Student: The target is the KTSC domain-containing protein from Paenibacillus allorhizosphaerae, and the binder is an antibody Fv.
Target sequence: MQMIPVSSANIHSIGYDQTLNKLYIQFHTGVTYIYFEVPSHVHVDLMRAGSIGGYHADFIKHNYRYQPA
Starting binder, VH and VL, each numbered sequentially along its own chain: VH: QVQLVQSGGEVKKPGASVKVSCKASGYTVTDYSISWVRQAPGQGLEWMGWIFFVTGNTNYEQKFQGRVTMTTDTSTGTAYMELRSLTSDDTAVYYCARRLGDEGDADGSLFFAVWGQGTTVTVSS VL: DIQLTQSPDSLAVSLGERATINCKSSQSLFLPMLGNNQLAWYQQKPGQPPKLLIYWASNRVSGVPDRFSGSGSGTDFTLTISSLQAEDVAVYYCQQDVSSPLTFGGGTKVDIK

The predicted pose of the binder on its target:
Amino acid sequence: MQMIPVSSANIHSIGYDQTLNKLYIQFHTGVTYIYFEVPSHVHVDLMRAGSIGGYHADFIKHNYRYQPA
Amino acid sequence: QVQLVQSGGEVKKPGASVKVSCKASGYTVTDYSISWVRQAPGQGLEWMGWIFFVTGNTNYEQKFQGRVTMTTDTSTGTAYMELRSLTSDDTAVYYCARRLGDEGDADGSLFFAVWGQGTTVTVSS
Amino acid sequence: DIQLTQSPDSLAVSLGERATINCKSSQSLFLPMLGNNQLAWYQQKPGQPPKLLIYWASNRVSGVPDRFSGSGSGTDFTLTISSLQAEDVAVYYCQQDVSSPLTFGGGTKVDIK
């Protein structure tokens, strides 16, 4: 699974495991978190968002179970 | 100009429903959620839930599950909150709100910088 | 749910003097993924919607006077008005964004003595 750099004040890079529906977000703090049961269309919408950090705050942060990678 | 403009105040009887509108303008509405927050007379602020504009996905505070429906109309940039089975305890000012965002992106947080003017709903017999 | 307890419920402060408002959280508001405390402060005047003053515990929103400052971390937070002005008479609320549901403190009413 490849981590793709993005332009965001808080998010450094994003990866997605389509087989397991796991979203990986590495933050500029240096930590990476795994979000579980994330549908592929959410990953697509995140990568297309006008503000990736904003999309995370609005839709991902509170909507999916997560843990440190 | 970023702004949220709400529908006018309403007087309702117990058992009725109310639907409040919130017209968003001056920004790309599909990039944001809208939260609904209410305030009973003389009381504090109570978050009711949010809706993500582009998908229509919602997250409701447990207290309102089953009584609230939030929807959006992306063609008009309008969010709606409907509250059913009203009681006198639902008398409040209802606000829509949007996070601090695009203009100064405070990444990762739902802190509400843009508020509608409020809609007063009075429930009385 | 994360509970926010504000103190005092109300205070009266002489014009030009310092007002201090506390917010205590039932859980830490530090979010390691973002490296900051997920706490905001709002001002609300009668008949108006809340106005966001401070985000991430200590960051002032653009246009907010510098007499407003936020401090604290973890579970204990403070809003300070260094020299109270007449226009600062309002109710002040803290709010967390660590977890859903988003919750507010009960408010602190600030008056001129």
């Amino acid at each position: 699974m490849q981590m793709i750099p993005v332009s965001s004040a808080n998010i450094h890079s994003i990866g997605y495991d389509q087989t397991l529906n796991k979203l990986y977000i590495q933050f500029h703090t240096g930590v990476t978190y795994i979000y579980f049961e994330v549908p592929s269309h959410v990953h697509v919408d995140l990568m297309r968002a006008g503000s990736i950090g904003g999309y995370h705050a609005d839709f991902i942060k509170h909507n999916y179970r997560y843990q440190p990678a | 100009q970023v702004q949220l403009v709400q529908s006018g105040g309403e007087v309702k009887k117990p058992g009725a429903s109310v639907k409040v509108s919130c017209k968003a303008s001056g920004y790309t509405v599909t990039d944001y959620s809208i939260s609904w927050v209410r305030q009973a007379p003389g009381q504090g602020l109570e978050w009711m839930g949010w809706i993500f504009f582009v998908t229509g996905n919602t997250n409701y505070e447990q207290k309102f599950q089953g009584r609230v429906t939030m929807t959006t109309d992306t063609s008009t940039g309008t969010a709606y909150m409907e509250l059913r089975s009203l009681t006198s305890d639902d008398t409040a000012v209802y606000y829509c709100a949007r996070r601090l965002g695009d203009e100064g992106d405070a990444d990762g947080s739902l802190f509400f910088a843009v508020w509608g003017q409020g809609t007063t709903v009075t429930v009385s017999s | 749910d994360i509970q926010l307890t504000q103190s005092p419920d109300s205070l009266a402060v002489s014009l030009g003097e310092r007002a201090t408002i506390n917010c205590k959280s039932s859980q830490s508001l530090f979010l390691p993924m973002l490296g900051n405390n997920q706490l905001a402060w709002y001002q609300q005047k009668p008949g108006q919607p809340p106005k966001l003053l401070i985000y991430w515990a200590s960051n002032r929103v653009s246009g907010v006077p510098d007499r407003f400052s936020g401090s604290g971390s973890g579970t204990d937070f403070t809003l300070t008005i260094s020299s109270l002005q007449a226009e600062d008479v309002a109710v002040y609320y803290c709010q967390q964004d660590v977890s859903s549901p988003l919750t507010f403190g009960g408010g602190t009413k600030v008056d001129i003595k």

Tutor: Structures and binding effects here are all computed, not measured: plausible, but only predictions.

Student: The first candidate changes VH Ser109 to Glu and VH Leu110 to Asp in CDR-H3, plus VL Leu31 to Asp in CDR-L1. What do the old residues do, and what follows?

Tutor: VH Leu110 packs on the target's Ala57 and Asp58, while the other two only brush the surface. Predicted affinity stays about level, so the start remains the running best. In a shifted pose, Glu109 bonds to target Ser8, VH Asp110 to Asn10, and VL Asp31 forms a salt bridge with Lys61. VH Ser33, Trp50 and Phe52 lose packing on the target's helix, which probably offsets those polar gains.

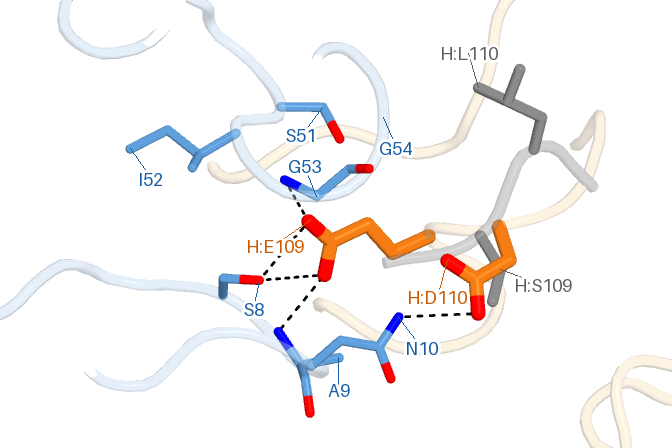
Close-up of VH Ser109 to Glu and VH Leu110 to Asp, old side chains gray, new ones orange and target residues blue (Ser8, Ala9, Asn10, Ser51, Ile52, Gly53, Gly54). Only one of the repeated predictions is pictured each time, with dashes for its possible hydrogen bonds; a bond that most other predictions lack is treated as absent in the text.

Student: The next candidate again has VL Leu31 to Asp, now with VH Asn57 to Leu in CDR-H2. Asn57 packs on target Phe59. Does leucine do that job?

Tutor: The calculation strongly disfavors this pair, and the running best stands. No trustworthy pose emerges, so the new contacts can't be read. VL Asp31 was also present in the previous, level candidate, so suspicion leans toward Leu57, perhaps because it gives up a polar side chain.

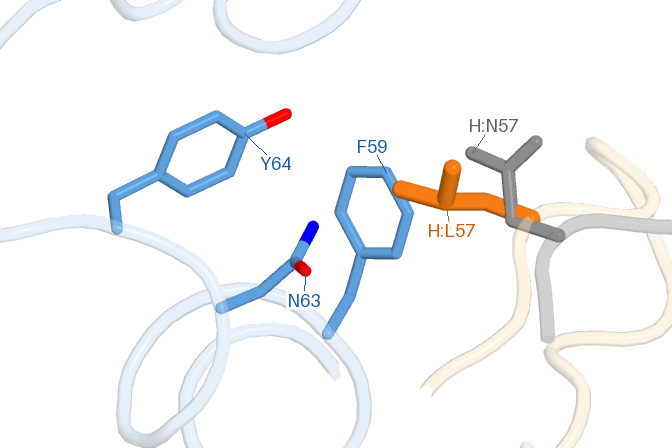
Close-up of VH Asn57 to Leu, with target Phe59, Asn63 and Tyr64 drawn.

Student: Now VH Ser109 to Thr, VH Leu110 to Trp and VL Val98 to Ile in CDR-L3. Only Leu110 has real packing, on target Ala57 and Asp58; the others graze the surface. Is more bulk useful?

Tutor: Predicted affinity decreases sharply, and the change set is dropped. The model gives no reliable placement for any of the three. Tryptophan is much larger than leucine and may not fit here, but the candidate can't separate its effect from the other two.

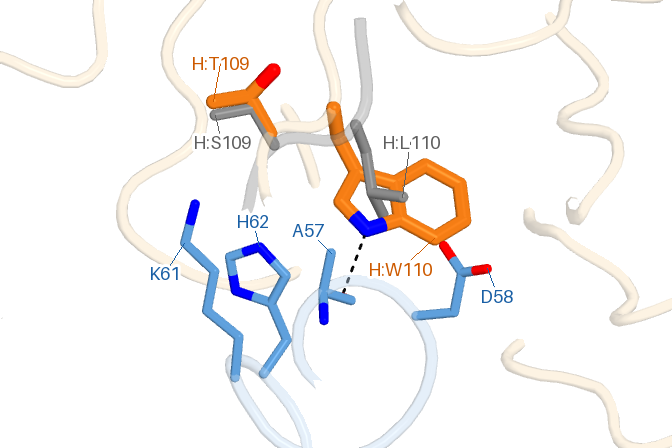
Close-up of VH Leu110 to Trp and VH Ser109 to Thr, with target Ala57, Asp58, Lys61 and His62 drawn.

Student: This candidate combines VH Asp31 to Glu in CDR-H1 with VL Leu34 to Lys and VL Asn36 to Lys in CDR-L1. What is at stake?

Tutor: Mostly VL Leu34, which packs on target Asn10 and Phe27. VH Asp31 touches Gly50 and Asp58 only lightly, and VL Asn36 has no steady contact. The combination is strongly disfavored by the calculation, so the start is still the running best. The pose is too uncertain to show new contacts. One plausible cost is putting a charged lysine where a greasy leucine met Phe27.

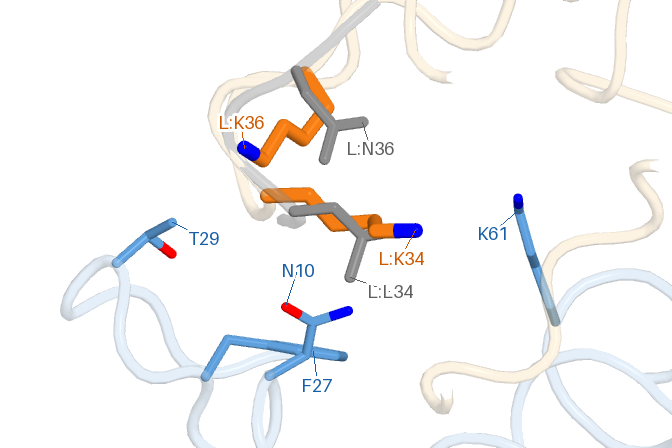
Close-up of VL Leu34 to Lys and VL Asn36 to Lys, laid onto the earlier design's pose, with target Asn10, Phe27, Thr29 and Lys61 drawn.

Student: VL Asn36 to Lys returns, this time with VH Thr55 to Ser in CDR-H2 and VH Ser109 to Glu. None of the old residues holds a firm contact. Can such positions matter?

Tutor: They can: predicted affinity increases, and this becomes the running best. VH Ser55 now hydrogen-bonds to target Asp45 and VL Lys36 to Asn10, while Glu109 only skims Asn10 and Gly53. The pose shifts too, bringing VH Tyr32 onto Gly50 and Ser51 at the expense of some packing on Asp58. The added polar contacts likely help, though the three changes can't be ranked.

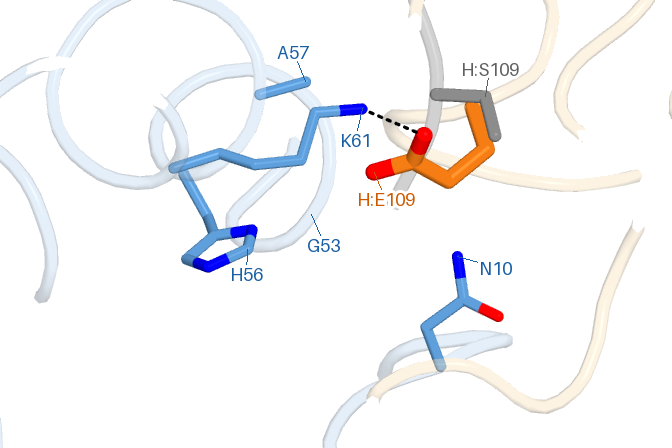
Close-up of VH Ser109 to Glu, with target Asn10, Gly53, His56, Ala57 and Lys61 drawn.

Student: What if two of those are undone, VH Ser55 to Thr and VH Glu109 to Ser, with VL Lys36 kept?

Tutor: That puts at risk the bond from Ser55 to target Asp45 and the light touch of Glu109 on Asn10 and Gly53. The calculation disfavors the reversal, and the running best keeps both residues. Thr55 finds no steady partner, and Ser109 merely brushes Ala57 and Lys61. The pose also moves: Phe52 and Asn57 regain packing on the helix, but Tyr32 leaves Gly50 and Ser51. The lost polar contacts probably count, so at least one of the two residues seems to matter alongside Lys36.

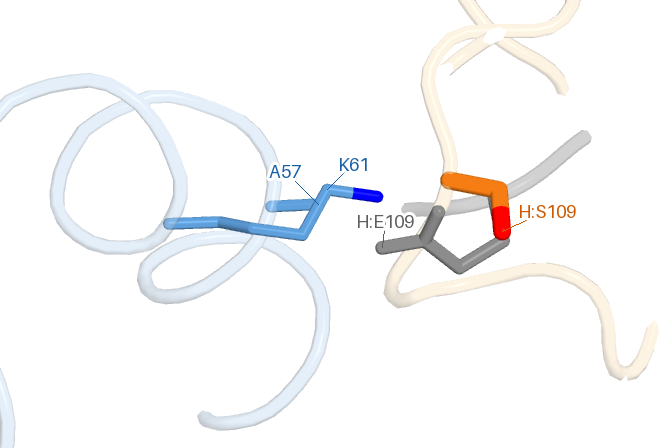
Close-up of VH Glu109 to Ser, with target Ala57 and Lys61 drawn.

Student: Here is a single change, VL Val98 to Asp. Val98 reaches target His62 through a backbone hydrogen bond. Does an acid there alter anything?

Tutor: Hardly; predicted affinity is essentially unchanged, and Val98 stays in the running best. Asp98 makes the same backbone bond to His62. Since the backbone makes that contact, swapping the side chain need not disturb it.

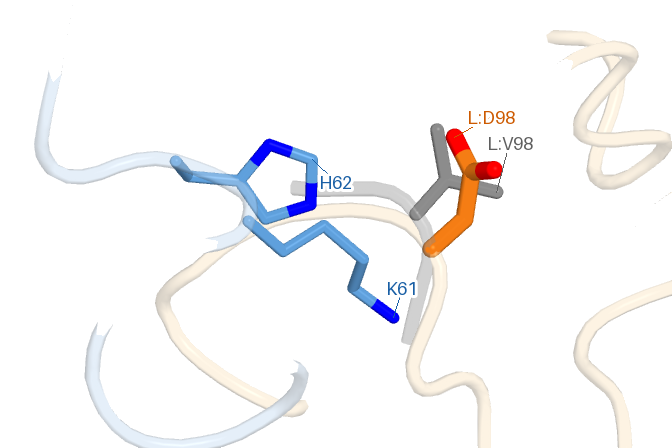
Close-up of VL Val98 to Asp, with target Lys61 and His62 drawn.

Student: Another single change: VL Asp97 to Glu, also in CDR-L3. Asp97 has a salt bridge and a backbone hydrogen bond to target Lys61, and a hydrogen bond to His62. Is the longer acid tolerated?

Tutor: More than tolerated: it is favored by the calculation and joins the running best. Glu97 keeps both links to Lys61, as its unchanged negative charge would suggest. It gives up the His62 bond, and neighboring Val98 loses its own, while VH Glu109 gains a bond to Asn10. That mixed ledger doesn't clearly explain the improvement.

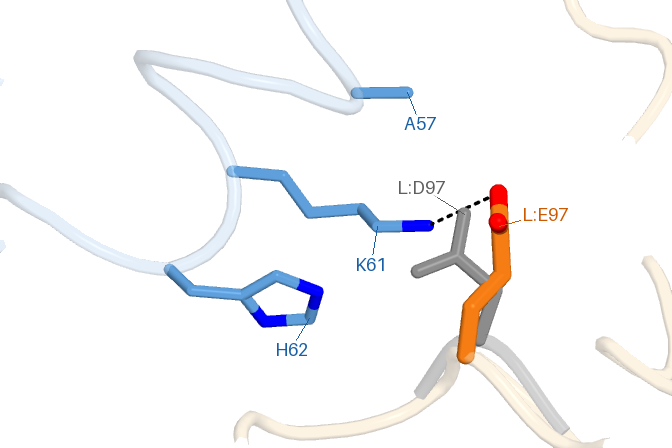
Close-up of VL Asp97 to Glu, with target Ala57, Lys61 and His62 drawn.

Student: Next come VL Leu31 to Ser and VL Met33 to Leu, both in CDR-L1. What do the originals cover?

Tutor: Leu31 packs on target Lys61. Met33 packs on Phe27, Tyr33, Tyr35 and Tyr66, and its backbone bonds to Thr29. Predicted affinity falls steeply, so both originals stay. Ser31 has no steady contact, and Leu33 keeps the Thr29 bond but loses Tyr35 and Tyr66. VL Gln38 and Glu97 also let go of Lys61. Less greasy surface against an aromatic patch is a likely cost, though the two changes came together.

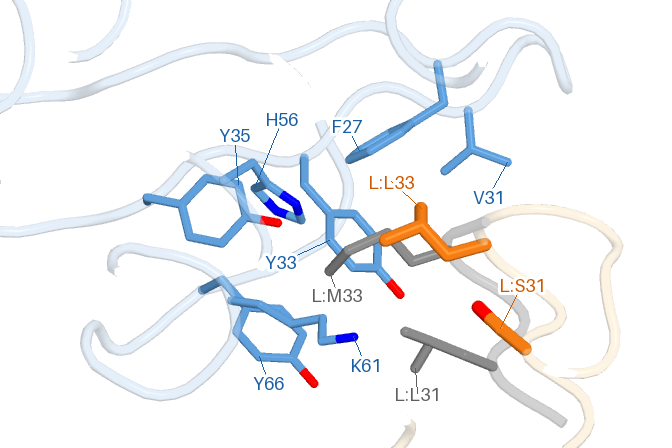
Close-up of VL Met33 to Leu and VL Leu31 to Ser, with target Phe27, Val31, Tyr33, Tyr35, His56, Lys61 and Tyr66 drawn.

Student: This candidate alters three CDR-H2 residues: VH Phe52 to Leu, VH Val54 to Ile and VH Asn59 to Ser. How busy are they?

Tutor: Very. Phe52 packs on target Asp45, Ala49, Tyr55 and Phe59; Val54 packs on Arg48; Asn59 bonds to Asn63 and the backbone of Asp58, and packs on Phe59. The calculation strongly disfavors the trio, which is set aside. Leu52 keeps only Phe59, while Ile54 and Ser59 hold nothing steadily. Smaller side chains at 52 and 59 probably cover less of the helix, but no single change can be blamed.

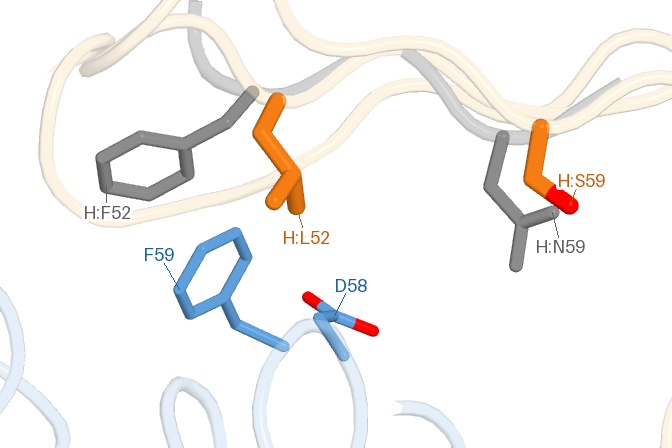
Close-up of VH Phe52 to Leu and VH Asn59 to Ser, with target Asp58 and Phe59 drawn.

Student: Position 59 comes up again, as VH Asn59 to Thr, with VH Arg99 to Phe in CDR-H3. Arg99 has a salt bridge to target Asp58 and packs on it and Gly54. Can an aromatic ring replace that?

Tutor: Not in this pairing: predicted affinity drops sharply, and the running best holds. The modelled pose is unreliable, so no new contacts can be named. Phenylalanine has no charge to pair with Asp58, a likely loss, though Thr59 may contribute as well.

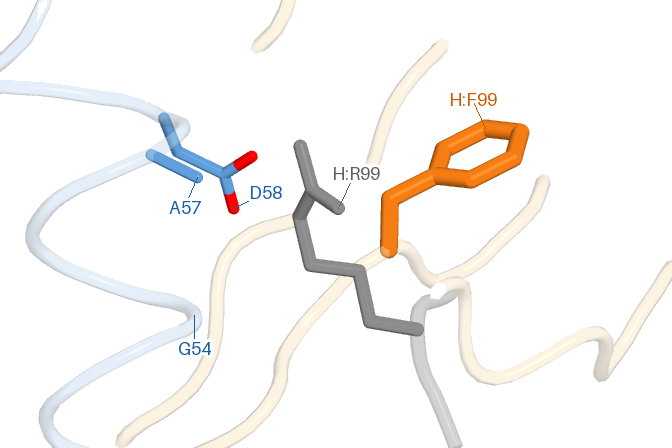
Close-up of VH Arg99 to Phe, laid onto the earlier design's pose, with target Gly54, Ala57 and Asp58 drawn.

Student: Now VH Asp31 to Glu and VL Leu34 to Lys reappear, joined by VH Glu109 to Ser. What does each original hold in the running best?

Tutor: VH Asp31 has a salt bridge with target Arg48 and a backbone-to-backbone bond with Gly50. Glu109 bonds to Ser8 and Asn10 and packs on Gly53, and VL Leu34 packs on Asn10 and Phe27. The calculation strongly disfavors the set, and none of it is kept. Again there is no dependable pose. Lysine's charge beside Phe27 remains a reasonable suspect, but losing Glu109's polar contacts could hurt too.

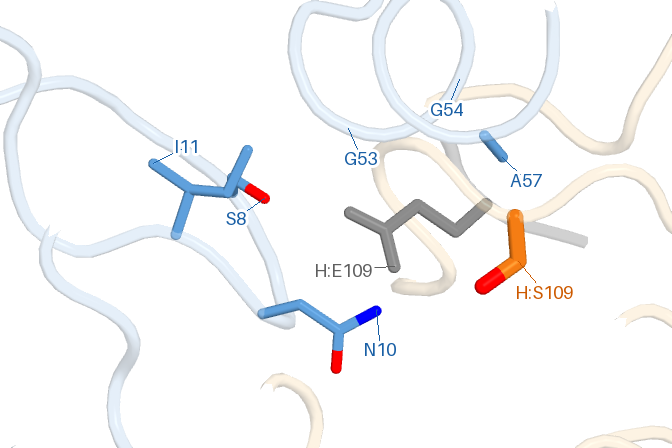
Close-up of VH Glu109 to Ser, laid onto the earlier design's pose, with target Ser8, Asn10, Ile11, Gly53, Gly54 and Ala57 drawn.

Student: The following candidate has VH Ile51 to Leu in CDR-H2, with VL Glu97 to Lys and VL Ser100 to Arg in CDR-L3. Ile51 grazes target Phe59, Glu97 grips Lys61, and Ser100 packs on His62. What happens when the charge flips?

Tutor: Predicted affinity decreases greatly, and the running best is unchanged. The model can't place the new side chains confidently. A lysine at 97 would face the target's own Lys61, and like charges repel, which is the likeliest problem. The other two changes remain untested alone.

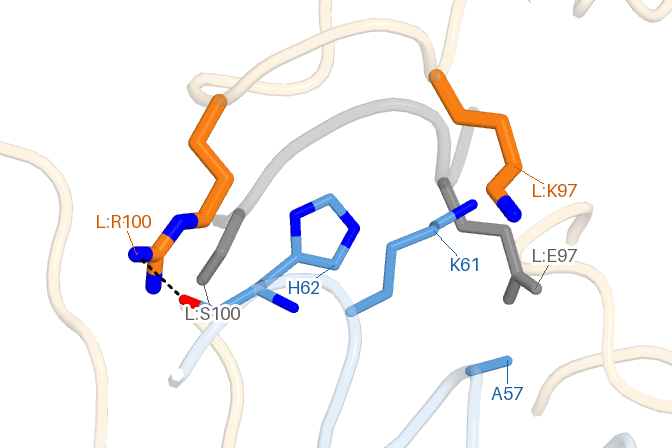
Close-up of VL Glu97 to Lys and VL Ser100 to Arg, with target Ala57, Lys61 and His62 drawn.

Student: VL Ser100 changes again, to Glu, with VH Asp107 to Ser and VH Gly108 to Phe in CDR-H3. Asp107 skims target Ala9, and Gly108 makes a backbone hydrogen bond to Ser51. Does the added ring find a surface?

Tutor: It does, packing on Ala9, Asn10 and Gly53, yet the candidate is disfavored by the calculation and not carried forward. Ser107 has no steady contact, and Glu100 still packs on His62. Gly108's bond to Ser51 is gone, as is the salt bridge from VL Glu97 to Lys61. Losing that charge pairing may outweigh the new packing.

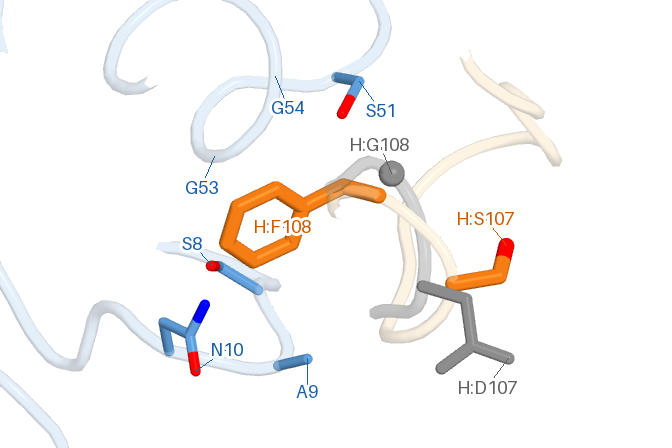
Close-up of VH Gly108 to Phe and VH Asp107 to Ser, with target Ser8, Ala9, Asn10, Ser51, Gly53 and Gly54 drawn.

Student: Consider VH Asp31 to Lys alone. It reverses the charge that pairs with target Arg48. Is that costly?

Tutor: Apparently not; the calculation puts it about even with the running best, which keeps Asp31. Lys31 can't form the salt bridge, but it packs on Ala49 and Gly50 and retains the backbone bond with Gly50. The new packing may make up for the lost charge pair.

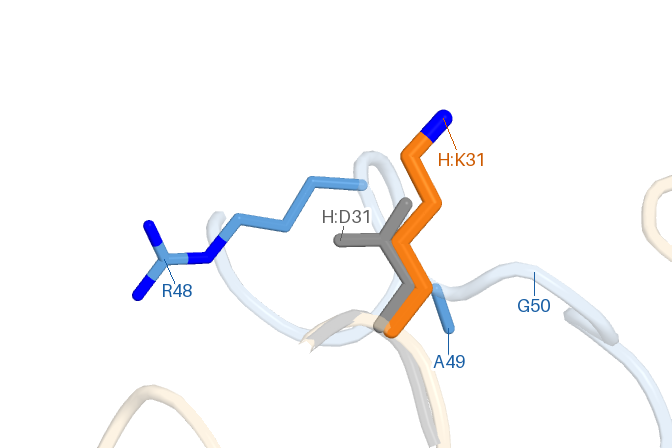
Close-up of VH Asp31 to Lys, with target Arg48, Ala49 and Gly50 drawn.

Student: VL Val98 to Asp is back, now with VH Ala113 to Gly in CDR-H3. Val98 currently just brushes target His62, and Ala113 has no steady contact. Does the pairing matter?

Tutor: Predicted affinity increases by a large margin, and both changes enter the running best. Asp98 makes a backbone bond to His62. Gly113 still touches nothing steadily, but elsewhere in CDR-H3 the backbones of Asp105 and Asp107 gain bonds to Ala9 and Ser51. Glycine is more flexible than alanine and might help the loop settle. Asp98 alone was neutral in an earlier background, so the gain can't be assigned to either change.

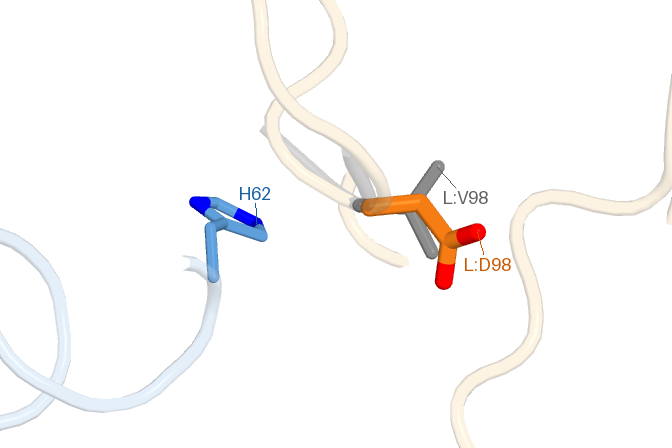
Close-up of VL Val98 to Asp, with target His62 drawn.

Student: And VL Ser99 to Gly on its own? Ser99 only brushes target His62.

Tutor: Even so, it is strongly disfavored by the calculation, and Ser99 stays. Gly99 brushes His62 just as before. The visible losses are on the other chain: VH Tyr32 leaves Ser51, and Asp105 and Asp107 lose their backbone bonds. Extra flexibility in CDR-L3 may play a part, but the contacts don't really explain so large a drop.

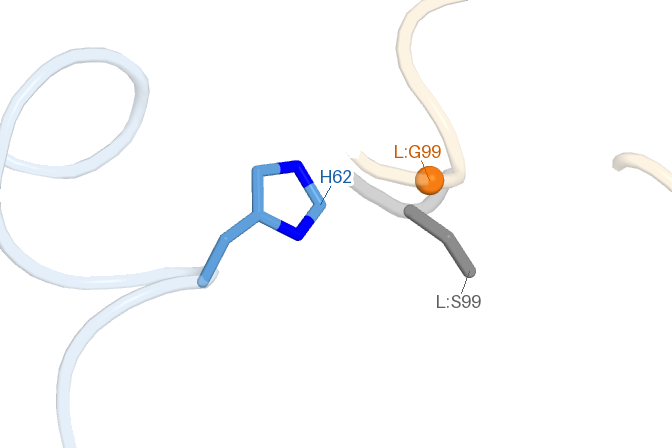
Close-up of VL Ser99 to Gly, with target His62 drawn.

Student: Which design is the overall best, then?

Tutor: The one with VH Ser55, Glu109 and Gly113, and VL Lys36, Glu97 and Asp98. Its predicted affinity is far above the start's.
Overall best design, VH and VL: VH: QVQLVQSGGEVKKPGASVKVSCKASGYTVTDYSISWVRQAPGQGLEWMGWIFFVSGNTNYEQKFQGRVTMTTDTSTGTAYMELRSLTSDDTAVYYCARRLGDEGDADGELFFGVWGQGTTVTVSS VL: DIQLTQSPDSLAVSLGERATINCKSSQSLFLPMLGKNQLAWYQQKPGQPPKLLIYWASNRVSGVPDRFSGSGSGTDFTLTISSLQAEDVAVYYCQQEDSSPLTFGGGTKVDIK

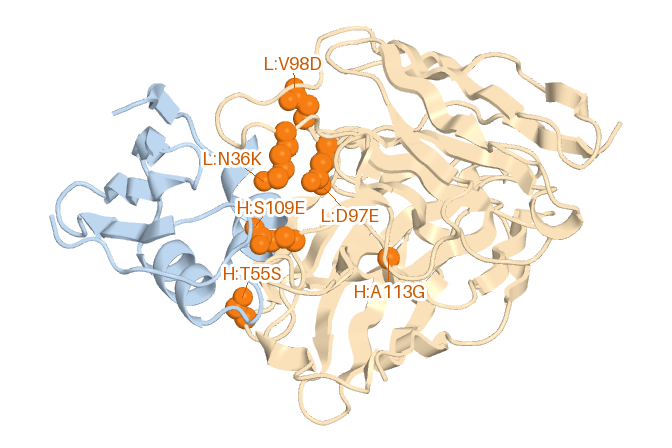
The whole final complex, with the target pale blue, the binder pale orange and the side chains that differ from the start as orange spheres.

Student: What does this target want from a binder?

Tutor: The predictions favor charge matched to charge. An acid at VL 97 suits target Lys61, and glutamate does better than aspartate there; the one candidate with lysine fares badly. VH Arg99 pairs with Asp58, and losing it coincides with a steep drop. VH 31 is more forgiving, since aspartate and lysine score alike.

They also favor greasy side chains where the target is greasy. VL Met33 and Leu34 cover the patch around Phe27 and the nearby tyrosines, and VH Phe52 covers Tyr55 and Phe59. Replacements there appear only in poor candidates, though always alongside other changes.

Small polar groups fill in the rest: VH Asn57 and Asn59 along the helix, VH Ser55 near Asp45, and VH Glu109 and VL Lys36 around Ser8 and Asn10. The support for Ser55, Glu109 and Lys36 comes from combinations, so their separate shares are unknown.

What the predictions advise against is lysine at VL 34 or 97, tryptophan at VH 110 and leucine at VH 57, with the caution that none was tried alone. VL Ser99 is the clearest case for leaving a residue in place, because its change to glycine was tested by itself. It also shows that a residue with little contact can still matter.